Researcher: The target is a BolA-like protein from Gammaproteobacteria: MTSDDVKNLLIPAFADATIEVAGEGAKFDISMVSEAFAGKRAVARQQMVYAVLNEQIASGDIHAVTMTLKTPDELG

The starting nanobody, numbered sequentially rather than by an antibody scheme, is: QVQLQESGGGLVQAGGSLRLSCAVSGSSVSRYNMDWYRQAPGKQRELVASLSLFGITLYADSVKGRFTITRDNAKNTVYLQMNSLKPEDTAVYYCHALRFPLSPDVEYGEYWGQGTQVTVSS

A model of the two together, with the target as the first chain:
């Protein structure tokens, strides 16, 4: 599973997001900037992303992820 | 056990440069997503720059193009190069480390430095 594969799984669920994914094998860094995270604490944001990737994590195609999840307002 | 120590802050004229350092002890810097935050008096702490384990960077809009975050694994240190400094950059700057993976069964670790003052005079 590649970083492009992970990005392609996230795009439909976060259509307004800026998404960057890096990594190899089954370990990935995910960086996202999206209004969908507004009003949510860090754990809730992680759960939103984890819910999209749950099948790949369960199957072992994704073994570990790290996440940086921000809103545009938190950057600007 | 894990400790972050910032250094390199000080007083600088507008338009000048500073380089902040964050020395990590008790663990390897290569295990963490590393960030810089800042807090000006009377304001909320805000993200300045983020560097992920595999090298993804993220910058606050106010510092984009002027600040650069880097990591030196051999020195176990993270840096923030600050160029074209403005009075608005005056703040206490904090180093922040976050241990991943965050899911599933994740050993979570979050550490903050004590901060270093940056003061930019006009």
């Amino acid at each position: 599973m590649t970083s492009d594969d992970v990005k392609n799984l996230l795009i439909p669920a976060f259509a307004d997001a800026t998404i960057e994914v890096a990594g190899e094998g089954a370990k990935f860094d995910i960086s996202m900037v999206s209004e969908a995270f507004a009003g949510k604490r860090a754990v809730a944001r992680q759960q939103m992303v984890y819910a999209v990737l749950n099948e790949q994590i369960a199957s072992g195609d994704i073994h570990a992820v790290t996440m940086t999840l921000k809103t545009p307002d938190e950057l600007g | 056990q894990v400790q972050l120590q910032e250094s390199g802050g000080g007083l600088v004229q507008a338009g000048g440069s500073l380089r902040l350092s964050c020395a990590v002890s008790g663990s390897s810097v290569s295990r963490y997503n590393m960030d810089w935050y800042r807090q000006a008096p009377g304001k909320q702490r805000e993200l300045v720059a983020s560097l992920s384990l595999f090298g993804i960077t993220l910058y606050a809009d106010s510092v984009k193009g002027r600040f650069t975050i880097t990591r030196d694994n051999a020195k176990n240190t993270v840096y923030l190069q600050m160029n074209s400094l403005k009075p608005e950059d005056t703040a206490v700057y904090y180093c922040h480390a976050l241990r991943f993976p965050l899911s599933p069964d994740v050993e979570y670790g979050e550490y903050w430095g004590q901060g270093t003052q940056v003061t930019v005079s006009s």

Modeller: All structures and binding effects here are computed, not measured.

Researcher: The first mutant changes the binder by R31S in CDR1 and S52G and F54I in CDR2. Arg31 has no stable contact, Ser52 hydrogen-bonds to target Asp29, and Phe54 lies against target Ala22, Gly23 and Lys27 through Asp29. What's the likely effect?

Modeller: Likely a large gain in binding, making this the incumbent, the design that further changes build on. Ile54 keeps most of the ring's contacts and its backbone bond to target Asp29. Gly52 only grazes the target, and Ser31 has no steady partner. New hydrogen bonds join binder Ser50 to target Thr68 and binder Leu53's backbone to target Thr66. Smaller side chains may let CDR2 settle closer to these strands, though no single change can be credited.

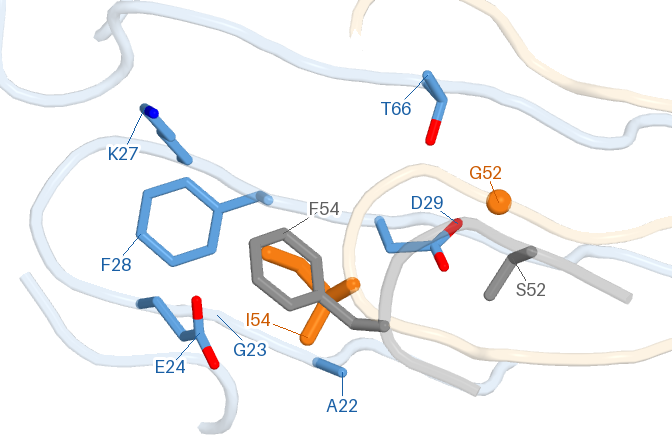
F54I and S52G near target Ala22, Lys27, Phe28, Asp29 and Thr66, with old side chains gray, new ones orange and target residues blue. These views use one predicted model apiece and draw its polar contacts as dashes; the discussion ignores those that don't recur across predictions.

Researcher: Binder Leu53 touches target Lys27, Ala64 and Thr66, while Phe100, in CDR3, rests on target Gln46. Is binding gained or reduced with L53T and F100L?

Modeller: Reduced, by prediction, so the incumbent stays. Thr53 adds side-chain hydrogen bonds to target Asp29 and Thr66 but leaves Lys27 and Ala64. Leu100 still reaches target Gln46, while binder Leu58 loses target Thr68 and Lys70. The new polar bonds may not repay the lost packing.

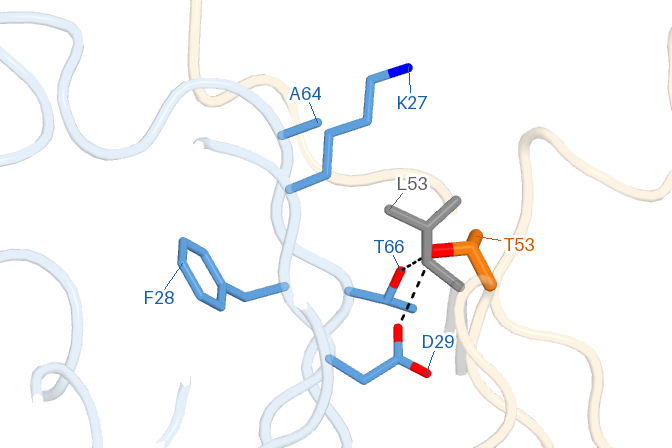
L53T beside target Lys27, Asp29, Ala64 and Thr66.

Researcher: In CDR2, Gly55's backbone bonds to target Asp29, and Tyr59 brushes target Leu75. Give me a call on G55A with Y59H: keep, cut, or indifferent?

Modeller: Cut; predicted binding worsens sharply. No reliable bound arrangement emerges, so there are no new contacts to read. Glycine allows backbone angles that alanine resists, which this loop may need, but Y59H could also contribute.

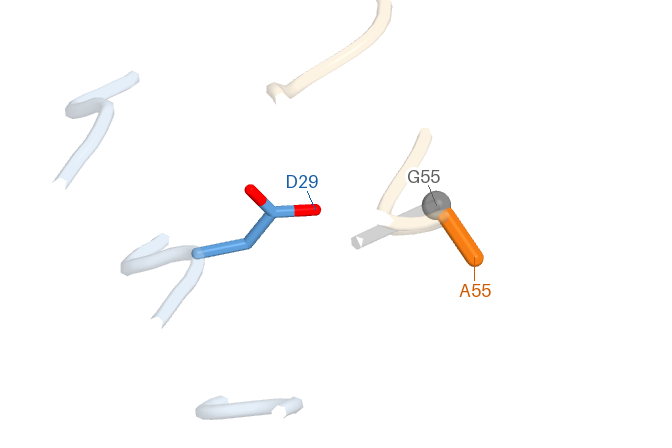
G55A beside target Asp29.

Researcher: Next come S50L, F100V and L102D. Binder Ser50 bonds to target Thr68, Phe100 meets target Gln46, and Leu102 in CDR3 nestles against target Tyr50, Ala64 and Val65. What's the likely effect?

Modeller: Likely a large loss, and the binder cannot be placed with confidence. Leucine lacks serine's bonding hydroxyl, and aspartate would bring a charge to a largely nonpolar patch. Either could hurt, as could the smaller valine.

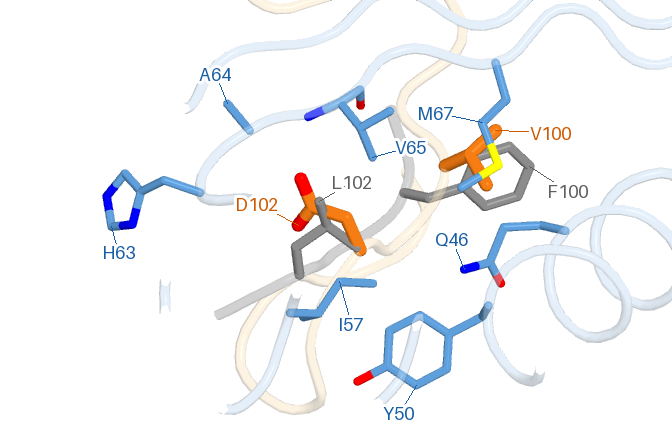
L102D and F100V, laid onto the earlier design's pose, near target Gln46, Tyr50, Ala64 and Val65.

Researcher: Asn33 in CDR1 touches target Thr66 and hydrogen-bonds to Thr68. Ile56 in CDR2 covers target Glu20, Val21, Ala22 and Asp29, and binder Phe100 meets target Gln46. Is binding gained or reduced with N33Q, I56V and F100Y?

Modeller: Greatly reduced, in the prediction, with no trustworthy complex to inspect. Each change is conservative, yet a longer amide could misplace a hydrogen bond and valine could underfill isoleucine's space. Their effects cannot be separated from the tyrosine's.

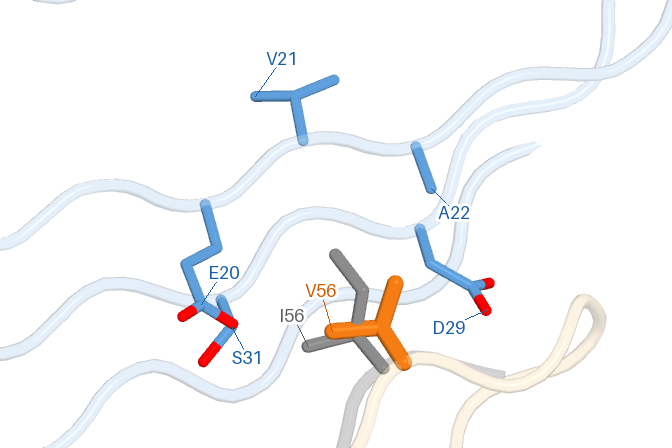
I56V near target Glu20, Val21, Ala22 and Asp29.

Researcher: Binder Leu53 lies on target Lys27, Ala64 and Thr66, Gly55 bonds to target Asp29, and Leu58 contacts target Val33, Thr68, Lys70 and Leu75. Your call on L53H, G55L and L58I: keep, cut, or indifferent?

Modeller: Cut; modelled binding is far worse, and the binder's position becomes uncertain. All of these reshape CDR2. Replacing Gly55 is again a suspect, although a polar ring at 53 or earlier branching at 58 might also spoil the fit.

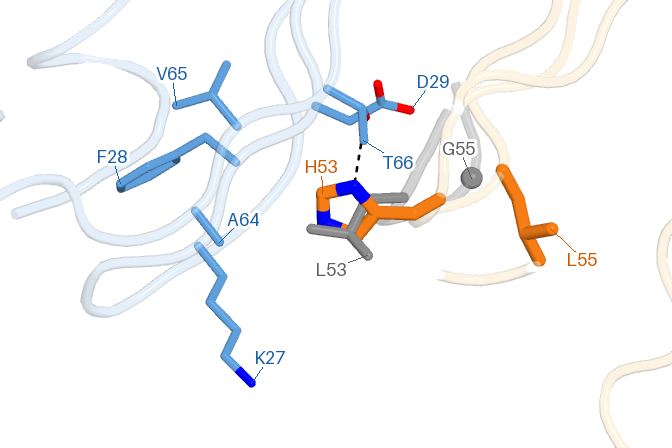
L53H and G55L near target Lys27, Asp29, Ala64 and Thr66.

Researcher: What's the likely effect of N33G, L53I and G55F? On the binder, Asn33 bonds to target Thr68, Leu53's backbone to target Asp29 and Thr66, and Gly55's to target Asp29.

Modeller: Likely a severe loss, without a dependable structure. Glycine at 33 removes the bonding amide, and phenylalanine adds bulk at 55. Small and large replacements for Gly55 alike accompany steep losses, suggesting that glycine matters there, though it never changes alone.

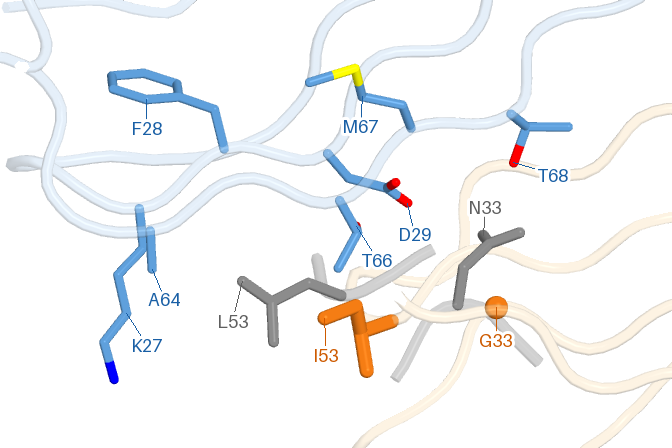
L53I and N33G near target Lys27, Asp29, Thr66 and Thr68.

Researcher: In CDR3, Phe100 touches target Gln46, and Leu102 touches target Tyr50, Ala64 and Val65. Is binding gained or reduced with F100N and L102I?

Modeller: Reduced, as computed. Asn100 hydrogen-bonds to target Gln46 and the backbone of Met67, and lies against Thr66 and Met67. Ile102 retains only target Ala64. Leucine's shape may suit that patch better, and new hydrogen bonds need not compensate, since polar groups must give up water to form them.

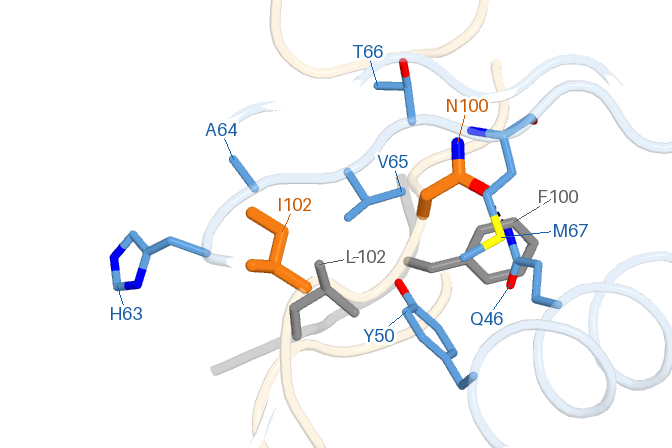
F100N and L102I near target Gln46, Tyr50, Ala64, Val65 and Met67.

Researcher: Binder Leu58 sits among target Val33, Thr68, Lys70 and Leu75, Tyr59 skims target Leu75, and Phe100 meets target Gln46. Keep, cut, or indifferent on L58R, Y59W and F100Y?

Modeller: Cut; expected binding falls steeply, and no convincing placement remains. Arginine would put a positive charge near target Lys70, in a partly hydrophobic site. That is a plausible cause, but the larger aromatics may share the blame.

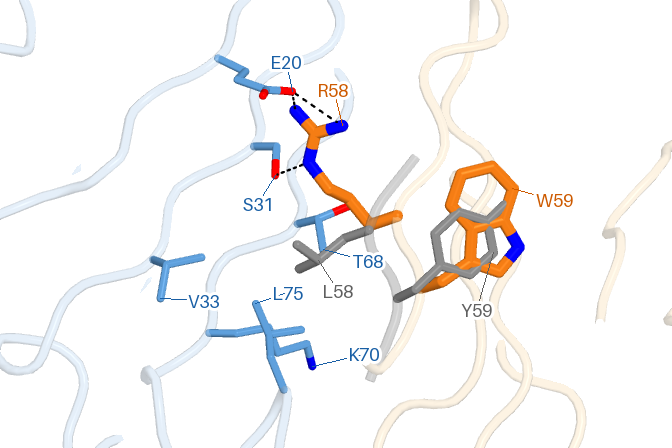
L58R and Y59W near target Val33, Thr68, Lys70 and Leu75.

Researcher: Now S50T, I56F and L102T. Binder Ser50 bonds to target Thr68, Ile56 lies along target Glu20 to Ala22, and Leu102 covers target Tyr50, Ala64 and Val65. What's the likely effect?

Modeller: Likely a large loss in binding. The complex is too uncertain for contacts to explain it. Phenylalanine may crowd the target strand, while threonine at 102 offers less hydrophobic reach than leucine.

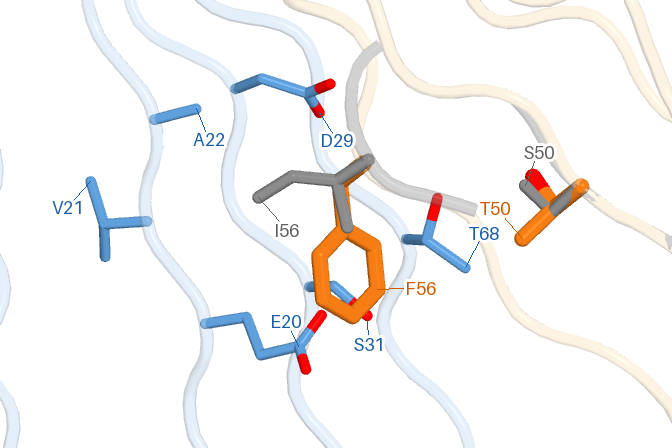
I56F and S50T, laid onto the earlier design's pose, near target Glu20, Ala22, Asp29 and Thr68.

Researcher: Binder Gly52 lightly contacts target Asp29 and Thr66, Ile56 covers target Glu20 to Ala22 and Asp29, and Thr57 has no regular partner. Is binding gained or reduced with G52H, I56L and T57K?

Modeller: Heavily reduced, by prediction, with no settled binding geometry. Histidine may not fit where glycine approaches the target so closely, though the reshaped side chain at 56 and the added lysine remain possible causes.

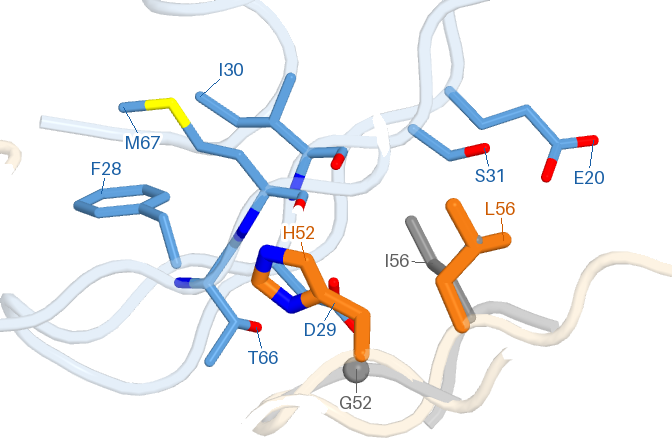
I56L and G52H, laid onto the earlier design's pose, near target Glu20, Asp29, Ser31 and Thr66.

Researcher: Binder Leu53 rests against target Lys27, Ala64 and Thr66, with backbone bonds to Asp29 and Thr66. Glu107 in CDR3 has no lasting contact. Give me a call on L53G with E107R: keep, cut, or indifferent?

Modeller: Keep; predicted binding improves greatly, and this becomes the incumbent. Gly53 retains just the backbone bond to target Thr66, and Arg107 finds no steady partner, so the contacts don't explain the gain. Glycine might relieve loop strain, or the charge reversal might act at a distance; neither is isolated.

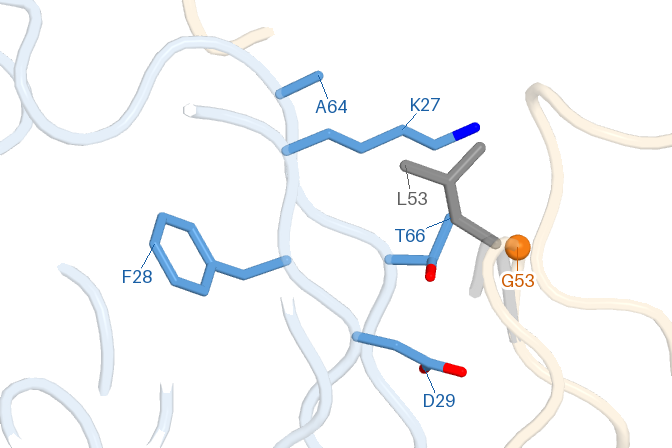
L53G near target Lys27, Asp29, Ala64 and Thr66.

Researcher: In this incumbent, Ser31 grazes target Thr66, and Ile56 still covers target Glu20, Val21, Ala22 and Asp29. What's the likely effect of S31D and I56R?

Modeller: Likely a large loss. Arg56 forms a salt bridge with target Glu20 but leaves Val21, and binder Ile54 loses target Ala22, Gly23 and Glu24. Asp31 still only grazes target Thr66. The salt bridge may come at the price of the neighbouring packing.

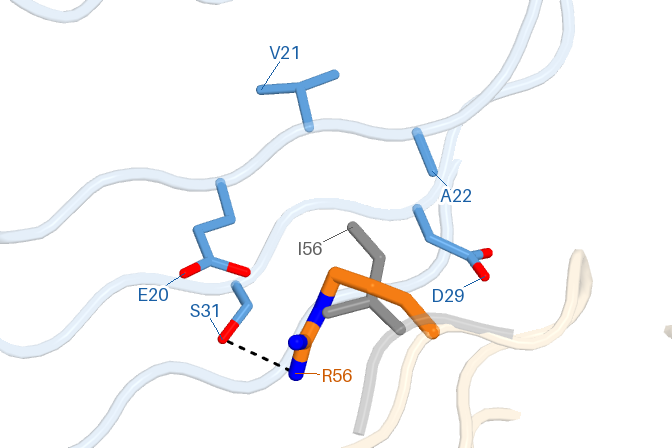
I56R near target Glu20, Val21, Ala22, Asp29 and Ser31.

Researcher: Binder Gly53 bonds to target Thr66, Phe100 now spans Ala42, Val43 and Gln46 on a target helix, and Ser103 has no stable contact. Is binding gained or reduced with G53T, F100L and S103R?

Modeller: Much reduced, as modelled. Thr53 hydrogen-bonds to target Asp29 and Thr66, and Arg103 to target His63. However, Leu100 misses target Ala42, binder Ile54 leaves target Glu24, and framework Asp61 loses its packing against target Leu75. Extra polar bonds again seem unable to offset a poorer fit.

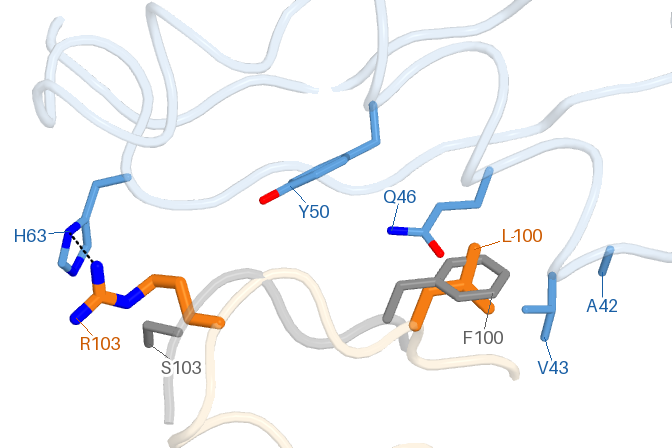
F100L and S103R near target Ala42, Val43, Gln46 and His63.

Researcher: Consider G53L, I54M and L98S. Binder Gly53 bonds to target Thr66, Ile54 spans target Ala22 to Glu24 and Lys27 to Asp29, and Leu98 in CDR3 skims target Ala42. Keep, cut, or indifferent?

Modeller: Cut; computed binding worsens greatly. Leu53 presses on target Thr66 and regains its backbone bond to Asp29, Met54 misses target Glu24, and Ser98 has no steady contact. CDR3 trades target Ala42 and Tyr50 for Met67 and His63. This fits a preference for glycine at 53 without proving it.

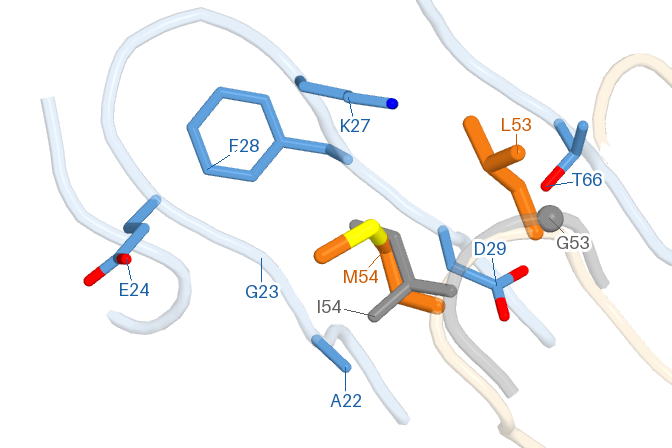
I54M and G53L near target Ala22, Glu24, Lys27, Asp29 and Thr66.

Researcher: Ser30 in CDR1 brushes target Lys27 and Thr66, binder Gly53 bonds to target Thr66, and Leu58 contacts target Val33, Thr68, Lys70 and Leu75. What's the likely effect of S30D, G53A and L58V?

Modeller: Likely a loss in binding. Asp30 has no stable partner, and Ala53 adds packing on target Thr66 and a backbone bond to Asp29. Val58 no longer reaches target Val33 or Lys70, and binder Ile54 loses target Glu24. Valine seems too short, and even a methyl at 53 may disturb its neighbour.

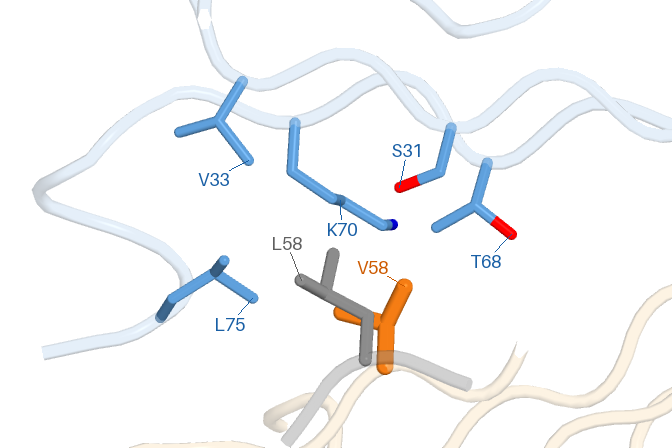
L58V near target Val33, Thr68, Lys70 and Leu75.

Researcher: Neither Asp105 nor Val106 in CDR3 touches the target consistently. Is binding gained or reduced with D105G and V106S?

Modeller: Neither; it's predicted to be about unchanged, so the incumbent stays. The new residues also lack steady contacts, which probably explains the tolerance.

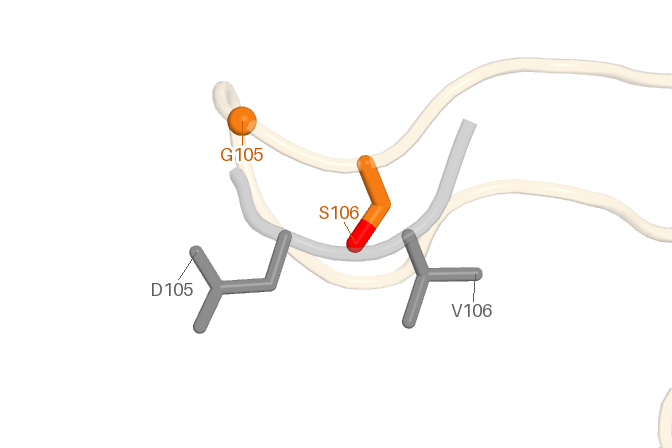
D105G and V106S, with the old binder laid onto the new pose and no target residue close enough to draw.

Researcher: In CDR3, Leu98 skims target Ala42, Pro101's backbone hydrogen-bonds to target Tyr50, and Tyr108 rests on target Val43. Your call on L98T, P101V and Y108F: keep, cut, or indifferent?

Modeller: Cut; predicted binding worsens. Val101 loses the bond, Phe108 moves to target Gln46 and Gln47, and Thr98 grazes target Gln46 and Met67. Binder Phe100 shifts from target Ala42 toward Tyr50, which binder Leu102 leaves. Proline's rigidity may help hold the loop in register, though the other changes could also drive the shift.

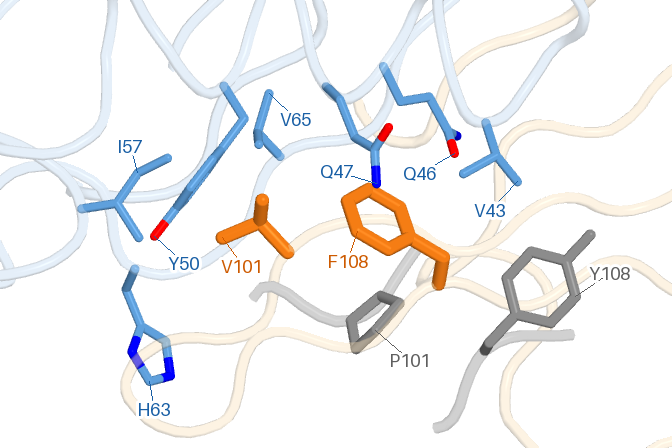
Y108F and P101V near target Val43, Gln46, Gln47 and Tyr50.

Researcher: Which design is best overall?

Modeller: The incumbent carrying R31S, S52G, L53G, F54I and E107R, predicted to bind far better than the start, with a confidently modelled interface: QVQLQESGGGLVQAGGSLRLSCAVSGSSVSSYNMDWYRQAPGKQRELVASLGGIGITLYADSVKGRFTITRDNAKNTVYLQMNSLKPEDTAVYYCHALRFPLSPDVRYGEYWGQGTQVTVSS

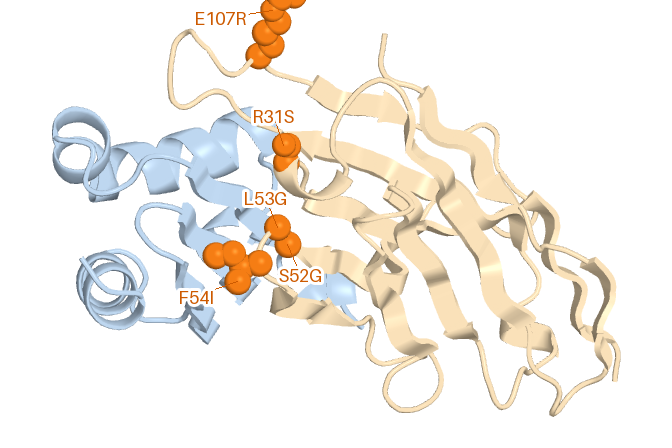
The whole final complex, with the target pale blue, the binder pale orange and side chains that differ from the start as orange spheres.

Researcher: What does this target want from a binder?

Modeller: The predictions favor a compact CDR2 against the target's strands, with backbone bonds to target Asp29 and Thr66. On the binder, that means glycine at 52, 53 and 55, isoleucine at 54 and 56, and leucine's reach at 58. The polar side chains of binder Asn33 and Ser50 bond to target Thr68. From the framework, Tyr37 and Leu47 hold target Lys70, and Asp61 pairs backbones with target Leu75.

In CDR3, they favor aromatic Phe100 and Tyr108 against the helix around target Val43, Pro101 beside target Tyr50, and hydrophobic Leu102 among target Tyr50, Ile57, Ala64 and Val65. Binder positions 105 and 106 appear tolerant.

Because the changes come in groups, these preferences are inferences. They argue against bulk at the CDR2 glycines, charge at binder positions 56, 58 or 102, and giving up close packing for an extra hydrogen bond or salt bridge.